Student: The target is a DUF2690 domain-containing protein from Streptomycetaceae.

Target sequence: MPSLTRRLGTTGAVMALAASGLLFGTASPASAAAGCYGPECNGRNPADTSCANDARTIDTTWTQVELRYSPSCRAAWARRVGGINGGTDTLWVENSKGTAYSVDVPSNASGNYFTAMVDDKDLWARACDNLGSDGGYNCTSKY

Starting antibody Fv, numbered sequentially along each chain: VH: EVQLVESGGGLVQPGGSLRLSCAASGFSVYDYHMHWVRQAPGKGLEWVAATYAKYDDTTYADSVKGRFTISADTSKNTAYLQMNSLRAEDTAVYYCARLPTPIDYDRAYWGQGTLVTVSS VL: DIQMTQSPSSLSASVGDRVTITCRASQSIGVFVAWYQQKPGKAPKLLIYSASRLQSGVPSRFSGSRSGTDFTLTISSLQPEDFATYYCQQYLSGTTFGQGTKVEIK

In silico complex, binder last:
């Protein structure tokens, strides 16, 4: 089993300096264990919440982009294991309200790449990359 | 055919108010982000505000927060910009626009612009 | 907030010249960049979307490219109708325009 996700801390004034992400400040164990719900999840790292615990893959593109969804958080994000030859690509998640987050995936990268979450409460979301034919997009179905 | 038509610009003294209108046709303002973008004489484009009526979302540039209010009336298919406490630096042509988003990325529509002059 | 730093602010060129205009994003924004042309007294016109995709009806002498957070608009052989001001716009998160590049006749 891959010990897998390299946590990415929030980029604000505080940096994740270790191999794992850290929450700064006095996070209570109950607060740190709590998920987010719907709009509260926008922009949050799924690995820093309980949302990753019940997430499931709703759909996958031929380029192996997954739409991940947490029923308890009602939030979604994009994930892909590994990179693709031919240079850096963009992986992103978007919802019907126009909220979107992206991450770049370097050429020949290994490991998991994933975005921050979008609200998927009474919205649809989809996950995409920019590797479509003729420079188009590949996207999952909407969920 | 998509059209956006602005109105309501004019001359106003500092501290005054104006309300701009953007009448849309060819699509429903309910279904898209509607934007106001301004351009001061001889200067570049500056994004001002956006609304997404379907989700009752509004966003503003820091330079106008607390003074300007964007809204939409879906029954009239019209977006509005209420501008209060106007300053000389608000002098600009104001465009209404529907701009690219990650979801709707290959279209941009702009009105003709309406001039707002704030002068003592 | 995402800033778009556009350069140069102006340039002089002759018909037939190759013209290059750049925008740099303050953070990763993927491919979510549009380029516009604006002539005096007119609204902006969309040229390029998704960093490199040419809008319908735009001449093929216009092209866009991306390298990381650097985005480039190129006019391969400048024509008289191309003297205008050009803007980049990011649309990943909110909306930000570059400061503009005025392309003038030499």
């Amino acid at each position: 089993m891959p010990s897998l996700t390299r946590r990415l801390g929030t980029t604000g004034a505080v940096m994740a300096l270790a191999a794992s992400g850290l929450l700064f400040g006095t996070a209570s164990p109950a607060s740190a264990a709590a998920g987010c719900y719907g709009p509260e999840c926008n922009g949050r790292n799924p690995a820093d919440t309980s949302c990753a615990n019940d997430a499931r893959t709703i759909d996958t593109t031929w380029t192996q982009v997954e739409l991940r969804y947490s029923p308890s958080c009602r939030a979604a994000w994009a994930r892909r294991v590994g990179g693709i030859n031919g240079g850096t690509d963009t992986l992103w998640v978007e919802n019907s309200k126009g909220t979107a987050y992206s991450v770049d995936v370097p050429s020949n990268a290994s490991g998991n790449y994933f975005t921050a979450m979008v609200d998927d409460k009474d919205l649809w979301a989809r996950a995409c990359d920019n590797l479509g034919s003729d420079g188009g997009y590949n996207c999952t179905s909407k969920y | 055919e998509v059209q956006l038509v602005e109105s309501g610009g004019g001359l106003v003294q500092p501290g005054g108010s104006l309300r701009l209108s953007c009448a849309a046709s060819g699509f429903s303002v309910y279904d898209y982000h509607m934007h106001w973008v301004r351009q001061a004489p001889g200067k570049g484009l500056e994004w001002v505000a956006a609304t997404y009526a379907k989700y009752d979302d509004t966003t503003y540039a820091d330079s106008v927060k607390g003074r300007f209010t964007i809204s939409a009336d879906t029954s009239k298919n019209t977006a509005y910009l209420q501008m209060n406490s106007l300053r000389a630096e608000d002098t600009a042509v104001y465009y209404c626009a529907r701009l690219p988003t990650p979801i709707d990325y290959d279209r941009a529509y702009w009105g003709q612009g309406t001039l707002v002059t704030v002068s003592s | 907030d995402i800033q778009m730093t556009q350069s140069p602010s102006s340039l002089s060129a002759s018909v037939g010249d190759r013209v290059t205009i750049t925008c740099r994003a303050s953070q990763s924004i993927g491919v979510f960049v549009a380029w516009y042309q604006q002539k005096p007294g007119k609204a902006p016109k969309l040229l390029i979307y998704s960093a490199s995709r040419l809008q319908s009806g735009v001449p093929s002498r216009f092209s866009g490219s991306r390298s990381g957070t650097d985005f480039t608009l190129t006019i391969s052989s400048l024509q008289p109708e191309d003297f205008a001001t050009y803007y980049c716009q990011q649309y990943l998160s909110g909306t930000t325009f570059g400061q503009g590049t005025k392309v003038e006749i030499k």

All structures and effects on binding here are computed, and none has been tested by experiment.

Student: What does L:Y91L do in the light chain's CDR-L3?

Tutor: It is predicted to be tolerated, with no real change. L:Tyr91 only grazes the target's Tyr137, and leucine makes no lasting contact, while L:Phe32 picks up packing against Tyr137. The tyrosine seems to contribute little. The starting design remains the current lead.

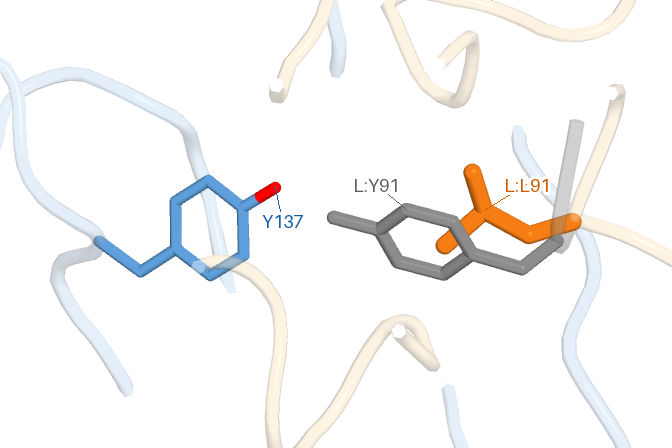
L:Y91L beside target Tyr137, with the old side chain in gray, the new one in orange and the target in blue. Each close-up shows one of several predicted models, with close polar atoms joined by dashes; a bond that most other predictions lack is treated as absent in the text.

Student: How about H:Y55L in the heavy chain, together with L:S28G?

Tutor: The modelled interaction gets much weaker, so the pair is dropped. In CDR-H2, H:Tyr55 hydrogen-bonds to the target's Ser96 and lies against Ser96, Lys97 and Leu123, all in loops. In CDR-L1, L:Ser28 hydrogen-bonds to the target's Asp104. Neither new side chain can make such a bond, but the mutant has no reliable placement, and either substitution could be responsible.

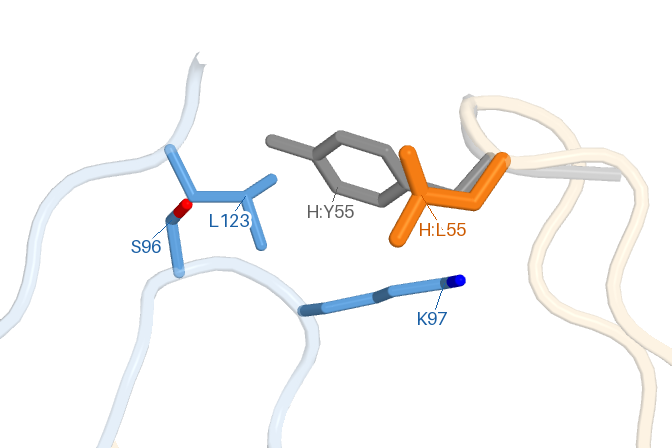
H:Y55L, overlaid on the earlier pose, with target Ser96, Lys97 and Leu123.

Student: And the combination of H:H33E, H:Y55A and L:F32M?

Tutor: That is predicted to be severely damaging, and it isn't kept. H:His33 in CDR-H1 hydrogen-bonds to the backbone of target Lys97, and L:Phe32 in CDR-L1 rests on target Trp92. A charged glutamate normally cannot donate a hydrogen bond, alanine lacks the reach of H:Tyr55, and methionine has no ring to offer Trp92. These are only candidate explanations, since no convincing complex emerges.

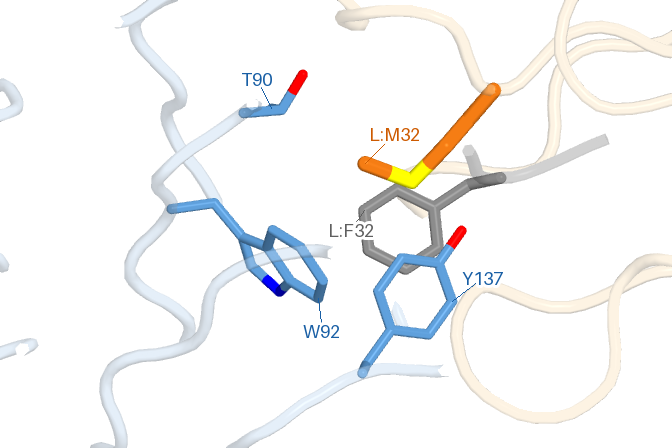
L:F32M near target Thr90, Trp92 and Tyr137.

Student: What happens with H:Y52S, L:F32Y and L:R53H?

Tutor: Again the modelled interaction gets far weaker, and the current lead stands. H:Tyr52 in CDR-H2 hydrogen-bonds to the backbone of target Ser96 and leans on Lys97. L:Arg53 in CDR-L2 bonds to the target's Asp134 backbone and lies against Gly135. Serine and histidine are shorter and may fall short of these partners, while L:Tyr32 adds a hydroxyl that needs room near Trp92. The mutant's position is too uncertain to separate these effects.

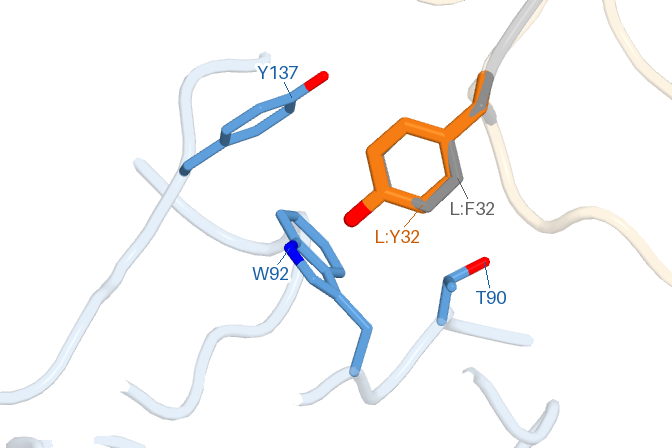
L:F32Y, overlaid on the earlier pose, with target Thr90, Trp92 and Tyr137.

Student: What about H:Y52L with H:I103S?

Tutor: This pair is predicted to be advantageous and becomes the current lead. H:Leu52 gives up the bond to target Ser96 but still rests on Lys97, whose long hydrocarbon stem suits a nonpolar neighbor. In CDR-H3, H:Ile103 packed against the target's Glu94 and Trp124, whereas H:Ser103 hydrogen-bonds to Glu94 through its backbone. Neither substitution can be credited alone, though the tyrosine's hydrogen bond appears dispensable.

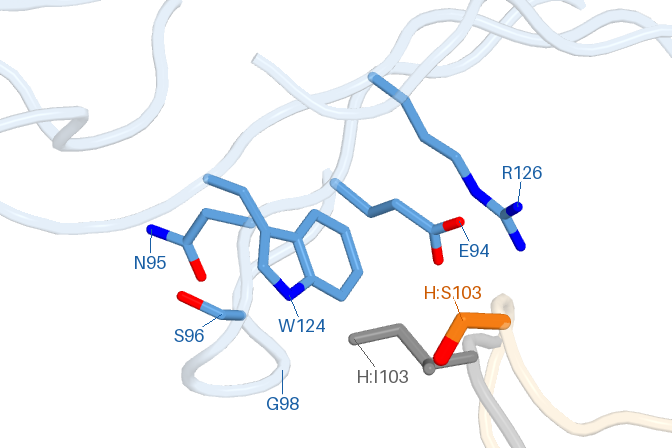
H:I103S among target Glu94, Asn95, Ser96, Gly98, Trp124 and Arg126.

Student: On that background, what do L:S50F and L:L92I do?

Tutor: The modelled interaction gets stronger, and both are carried forward. In CDR-L2, L:Ser50 hydrogen-bonded to target Tyr137, and phenylalanine instead packs against Trp92. L:Ile92 in CDR-L3 sits on the target's Ala100, as leucine did, and L:Arg53 gains a hydrogen bond to Asn130. Covering more of Trp92's broad ring is a plausible benefit, but the phenylalanine is not isolated here.

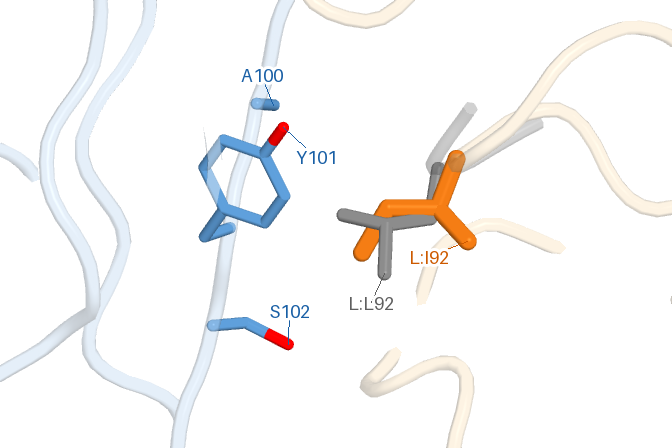
L:L92I beside target Ala100, Tyr101 and Ser102.

Student: How does the mutant with H:Y105H and L:V31M fare?

Tutor: It is predicted to be tolerated, about level with the current lead, which stays. In CDR-H3, H:Tyr105 packs against target Tyr137, while histidine hydrogen-bonds to Glu94 instead. In CDR-L1, L:Val31 rests on target Thr90, but methionine only brushes Thr90 and Asn130. The bond from L:Arg53 to Asn130 also goes. Gains and losses may roughly cancel.

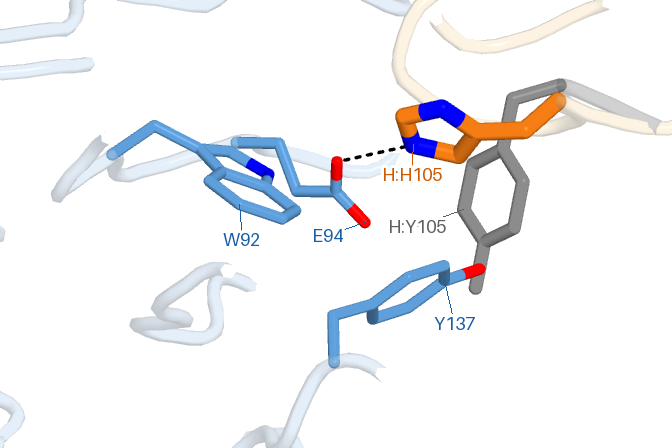
H:Y105H with target Trp92, Glu94 and Tyr137, the earlier binder overlaid on the new pose.

Student: And H:S103L by itself?

Tutor: Leucine there is predicted to be advantageous, giving a new current lead. By now H:Ser103 lies against the target's Trp124, and leucine keeps that partner. A larger nonpolar side chain probably covers the tryptophan better. This time the gain belongs to a single substitution, which suggests the earlier improvement did not depend on serine's hydroxyl.

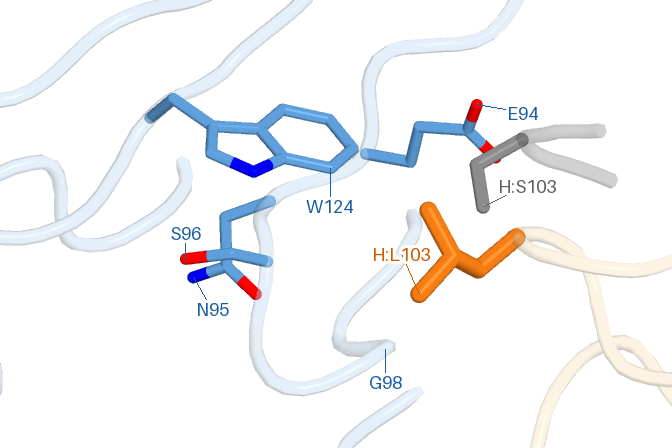
H:S103L among target Glu94, Asn95, Ser96, Gly98 and Trp124.

Student: What comes of L:V31Q with L:F32E?

Tutor: The modelled interaction gets dramatically weaker, and both are discarded. In the current lead, L:Val31 packs against the target's Thr90 and Asn130, and L:Phe32 against Trp92. The mutant finds no dependable binding position. Polar and charged groups are costly to strip of water, so they may be poor replacements on this patch.

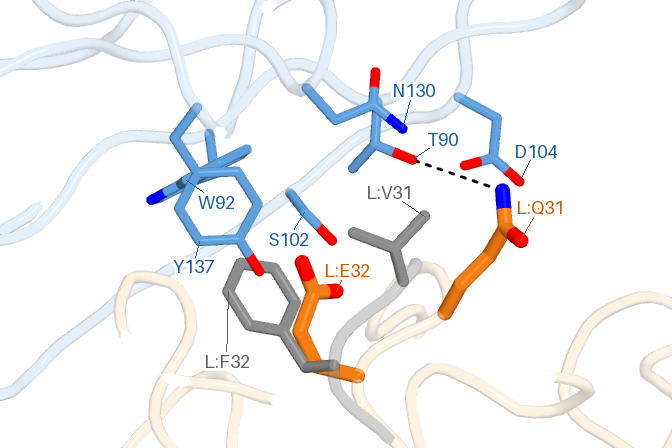
L:V31Q and L:F32E near target Thr90, Trp92, Ser102, Asp104, Asn130 and Tyr137.

Student: Back in CDR-H2, what about H:L52A and H:D57N?

Tutor: They are predicted to be very damaging and are not retained. H:Leu52 rests on target Lys97, which H:Asp57 only just reaches. Alanine removes most of the packing surface, and asparagine removes a negative charge near the lysine. With no trustworthy pose, I can't choose between them. Still, both serine and alanine at H:52 appear in much weaker predictions, consistent with a need for bulk.

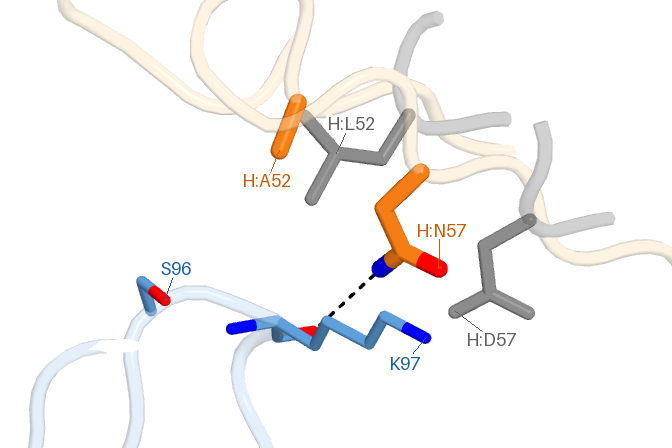
H:L52A and H:D57N beside target Ser96 and Lys97.

Student: What does L:V31F do alone?

Tutor: The modelled interaction gets far weaker, so valine stays. Phenylalanine packs against the same target residues, Thr90 and Asn130, but L:Arg53 loses its hydrogen bonds to Asn130 and the Gly136 backbone, along with its packing on Gly136. The rigid ring may crowd this area in a way flexible methionine does not. The Asn130 bond alone is an unlikely explanation, since the tolerated methionine mutant lost it too.

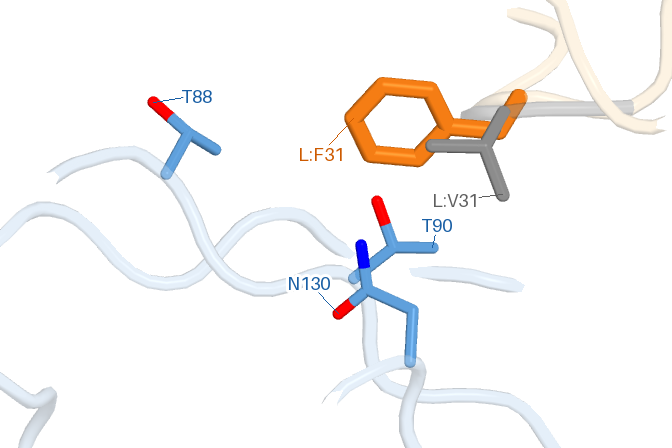
L:V31F near target Thr88, Thr90 and Asn130.

Student: How about H:S28T, H:V29I and H:A108S?

Tutor: Together they are predicted to be advantageous, and this mutant becomes the current lead. H:28 and H:29 lie in CDR-H1 and H:108 in CDR-H3, and none holds a steady contact with the target before or after. H:Tyr105 even loses a hydrogen bond to target Tyr137. The contacts don't explain the gain, though an effect on loop shape is possible.

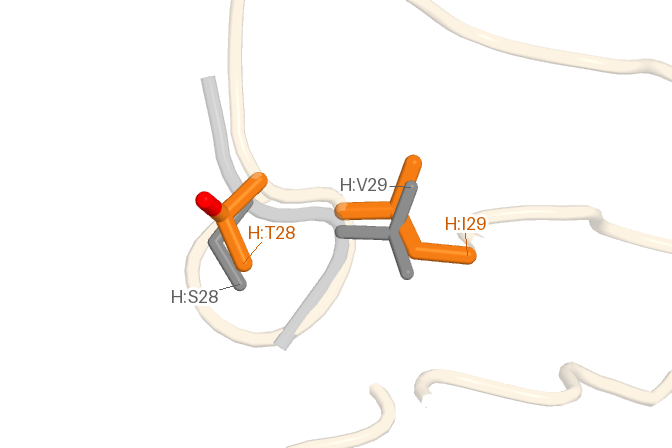
H:S28T and H:V29I, with no target residue close enough to show.

Student: What is the effect of L:G30T with L:F50W?

Tutor: The modelled interaction gets weaker, and the current lead is kept. L:Gly30 in CDR-L1 skims the target's Thr90, Ser102 and Asp104. Threonine packs against these and Val103, and hydrogen-bonds to Ser102. L:Trp50 keeps the phenylalanine's target partners, Trp92 and Tyr137, and adds Asn130 and Gly136.

Meanwhile CDR-H3 shifts its contacts: H:Pro102 leaves target Ala100 for Trp92, and H:Leu103 trades Ser96 and Gly98 for Trp92 and Arg126. The added bulk may disturb how the antibody sits, so new contacts need not mean a better fit.

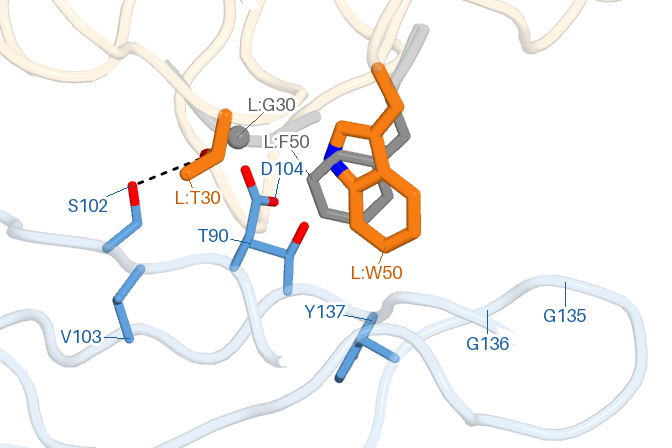
L:F50W and L:G30T with target Thr90, Ser102, Val103, Asp104, Gly135, Gly136 and Tyr137.

Student: And H:Y55P with L:G30K?

Tutor: That pair is predicted to be highly damaging and is left behind. Proline constrains the backbone and cannot reproduce H:Tyr55's bond to target Ser96 or its broad packing on Ser96, Lys97 and Leu123. Lysine brings a long chain where L:Gly30 lies close to the target's Thr90, Ser102 and Asp104. The mutant cannot be placed with confidence, so either could be at fault.

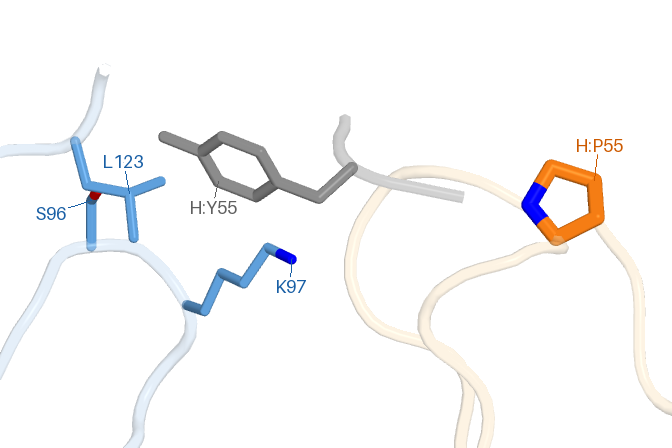
H:Y55P, overlaid on the earlier pose, with target Ser96, Lys97 and Leu123.

Student: What about H:K54R and H:D104N?

Tutor: The modelled interaction gets stronger, and both are kept. The first preserves a positive charge in CDR-H2, and the second removes a negative one from CDR-H3. Neither position contacts the target steadily, before or after. The neighboring H:Leu103 gains a backbone hydrogen bond to target Glu94, while L:Arg53 loses its bond to the Gly136 backbone. Less repulsion from Glu94 might help, but any such effect is indirect and uncertain.

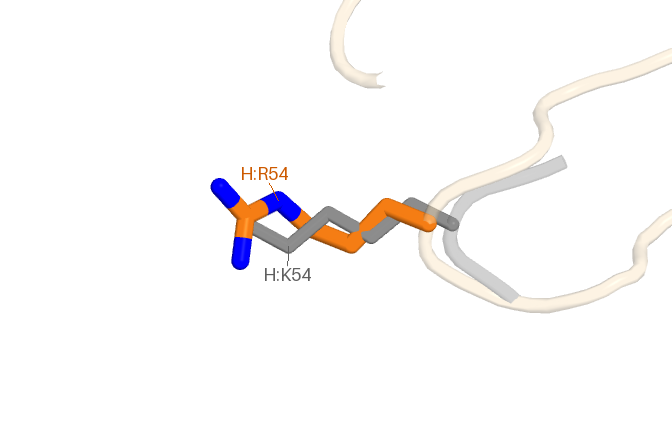
H:K54R, with no target residue close enough to show.

Student: Which design is best overall?

Tutor: That last mutant, whose predicted binding is far stronger than at the start, with a confidently modelled interface. It carries H:S28T, H:V29I, H:Y52L, H:K54R, H:I103L, H:D104N, H:A108S, L:S50F and L:L92I.

Final sequence: VH: EVQLVESGGGLVQPGGSLRLSCAASGFTIYDYHMHWVRQAPGKGLEWVAATLARYDDTTYADSVKGRFTISADTSKNTAYLQMNSLRAEDTAVYYCARLPTPLNYDRSYWGQGTLVTVSS VL: DIQMTQSPSSLSASVGDRVTITCRASQSIGVFVAWYQQKPGKAPKLLIYFASRLQSGVPSRFSGSRSGTDFTLTISSLQPEDFATYYCQQYISGTTFGQGTKVEIK

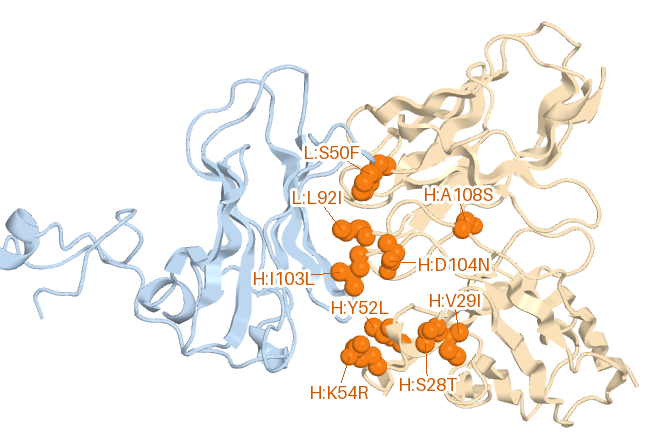
The whole final complex, with the target in pale blue, the binder in pale orange and side chains that differ from the start as orange spheres.

Student: So what does this target want from a binder?

Tutor: The predictions favor nonpolar coverage of its strands and adjoining loops, supported by hydrogen bonds. Around the target's Ser96 and Lys97, they favor H:His33 bonding to the backbone, a substantial side chain such as leucine at H:52, and tyrosine at H:55. Every mutant lacking that tyrosine is much weaker in the models, though each has other substitutions too.

In CDR-H3, leucine at H:103 covers target Trp124 and bonds through its backbone to Glu94. H:Tyr105 packs against Trp92 and Tyr137 and bonds to Glu94 and Arg126, although histidine appears tolerable there. Target Trp92 also takes phenylalanines at L:32 and L:50, and Ala100 takes H:Pro102 and L:Ile92. Compact L:Val31 fits against Thr90 and Asn130, L:Arg53 lies on Gly136, and the framework's L:Arg66, never varied, bonds to Thr90 and forms a salt bridge with Asp104.

The predictions argue most directly against phenylalanine at L:31. With less certainty, because the substitutions came in groups, they disfavor small residues at H:52, replacing H:Tyr55 or L:Phe32, and adding bulk at L:30 or beyond phenylalanine at L:50.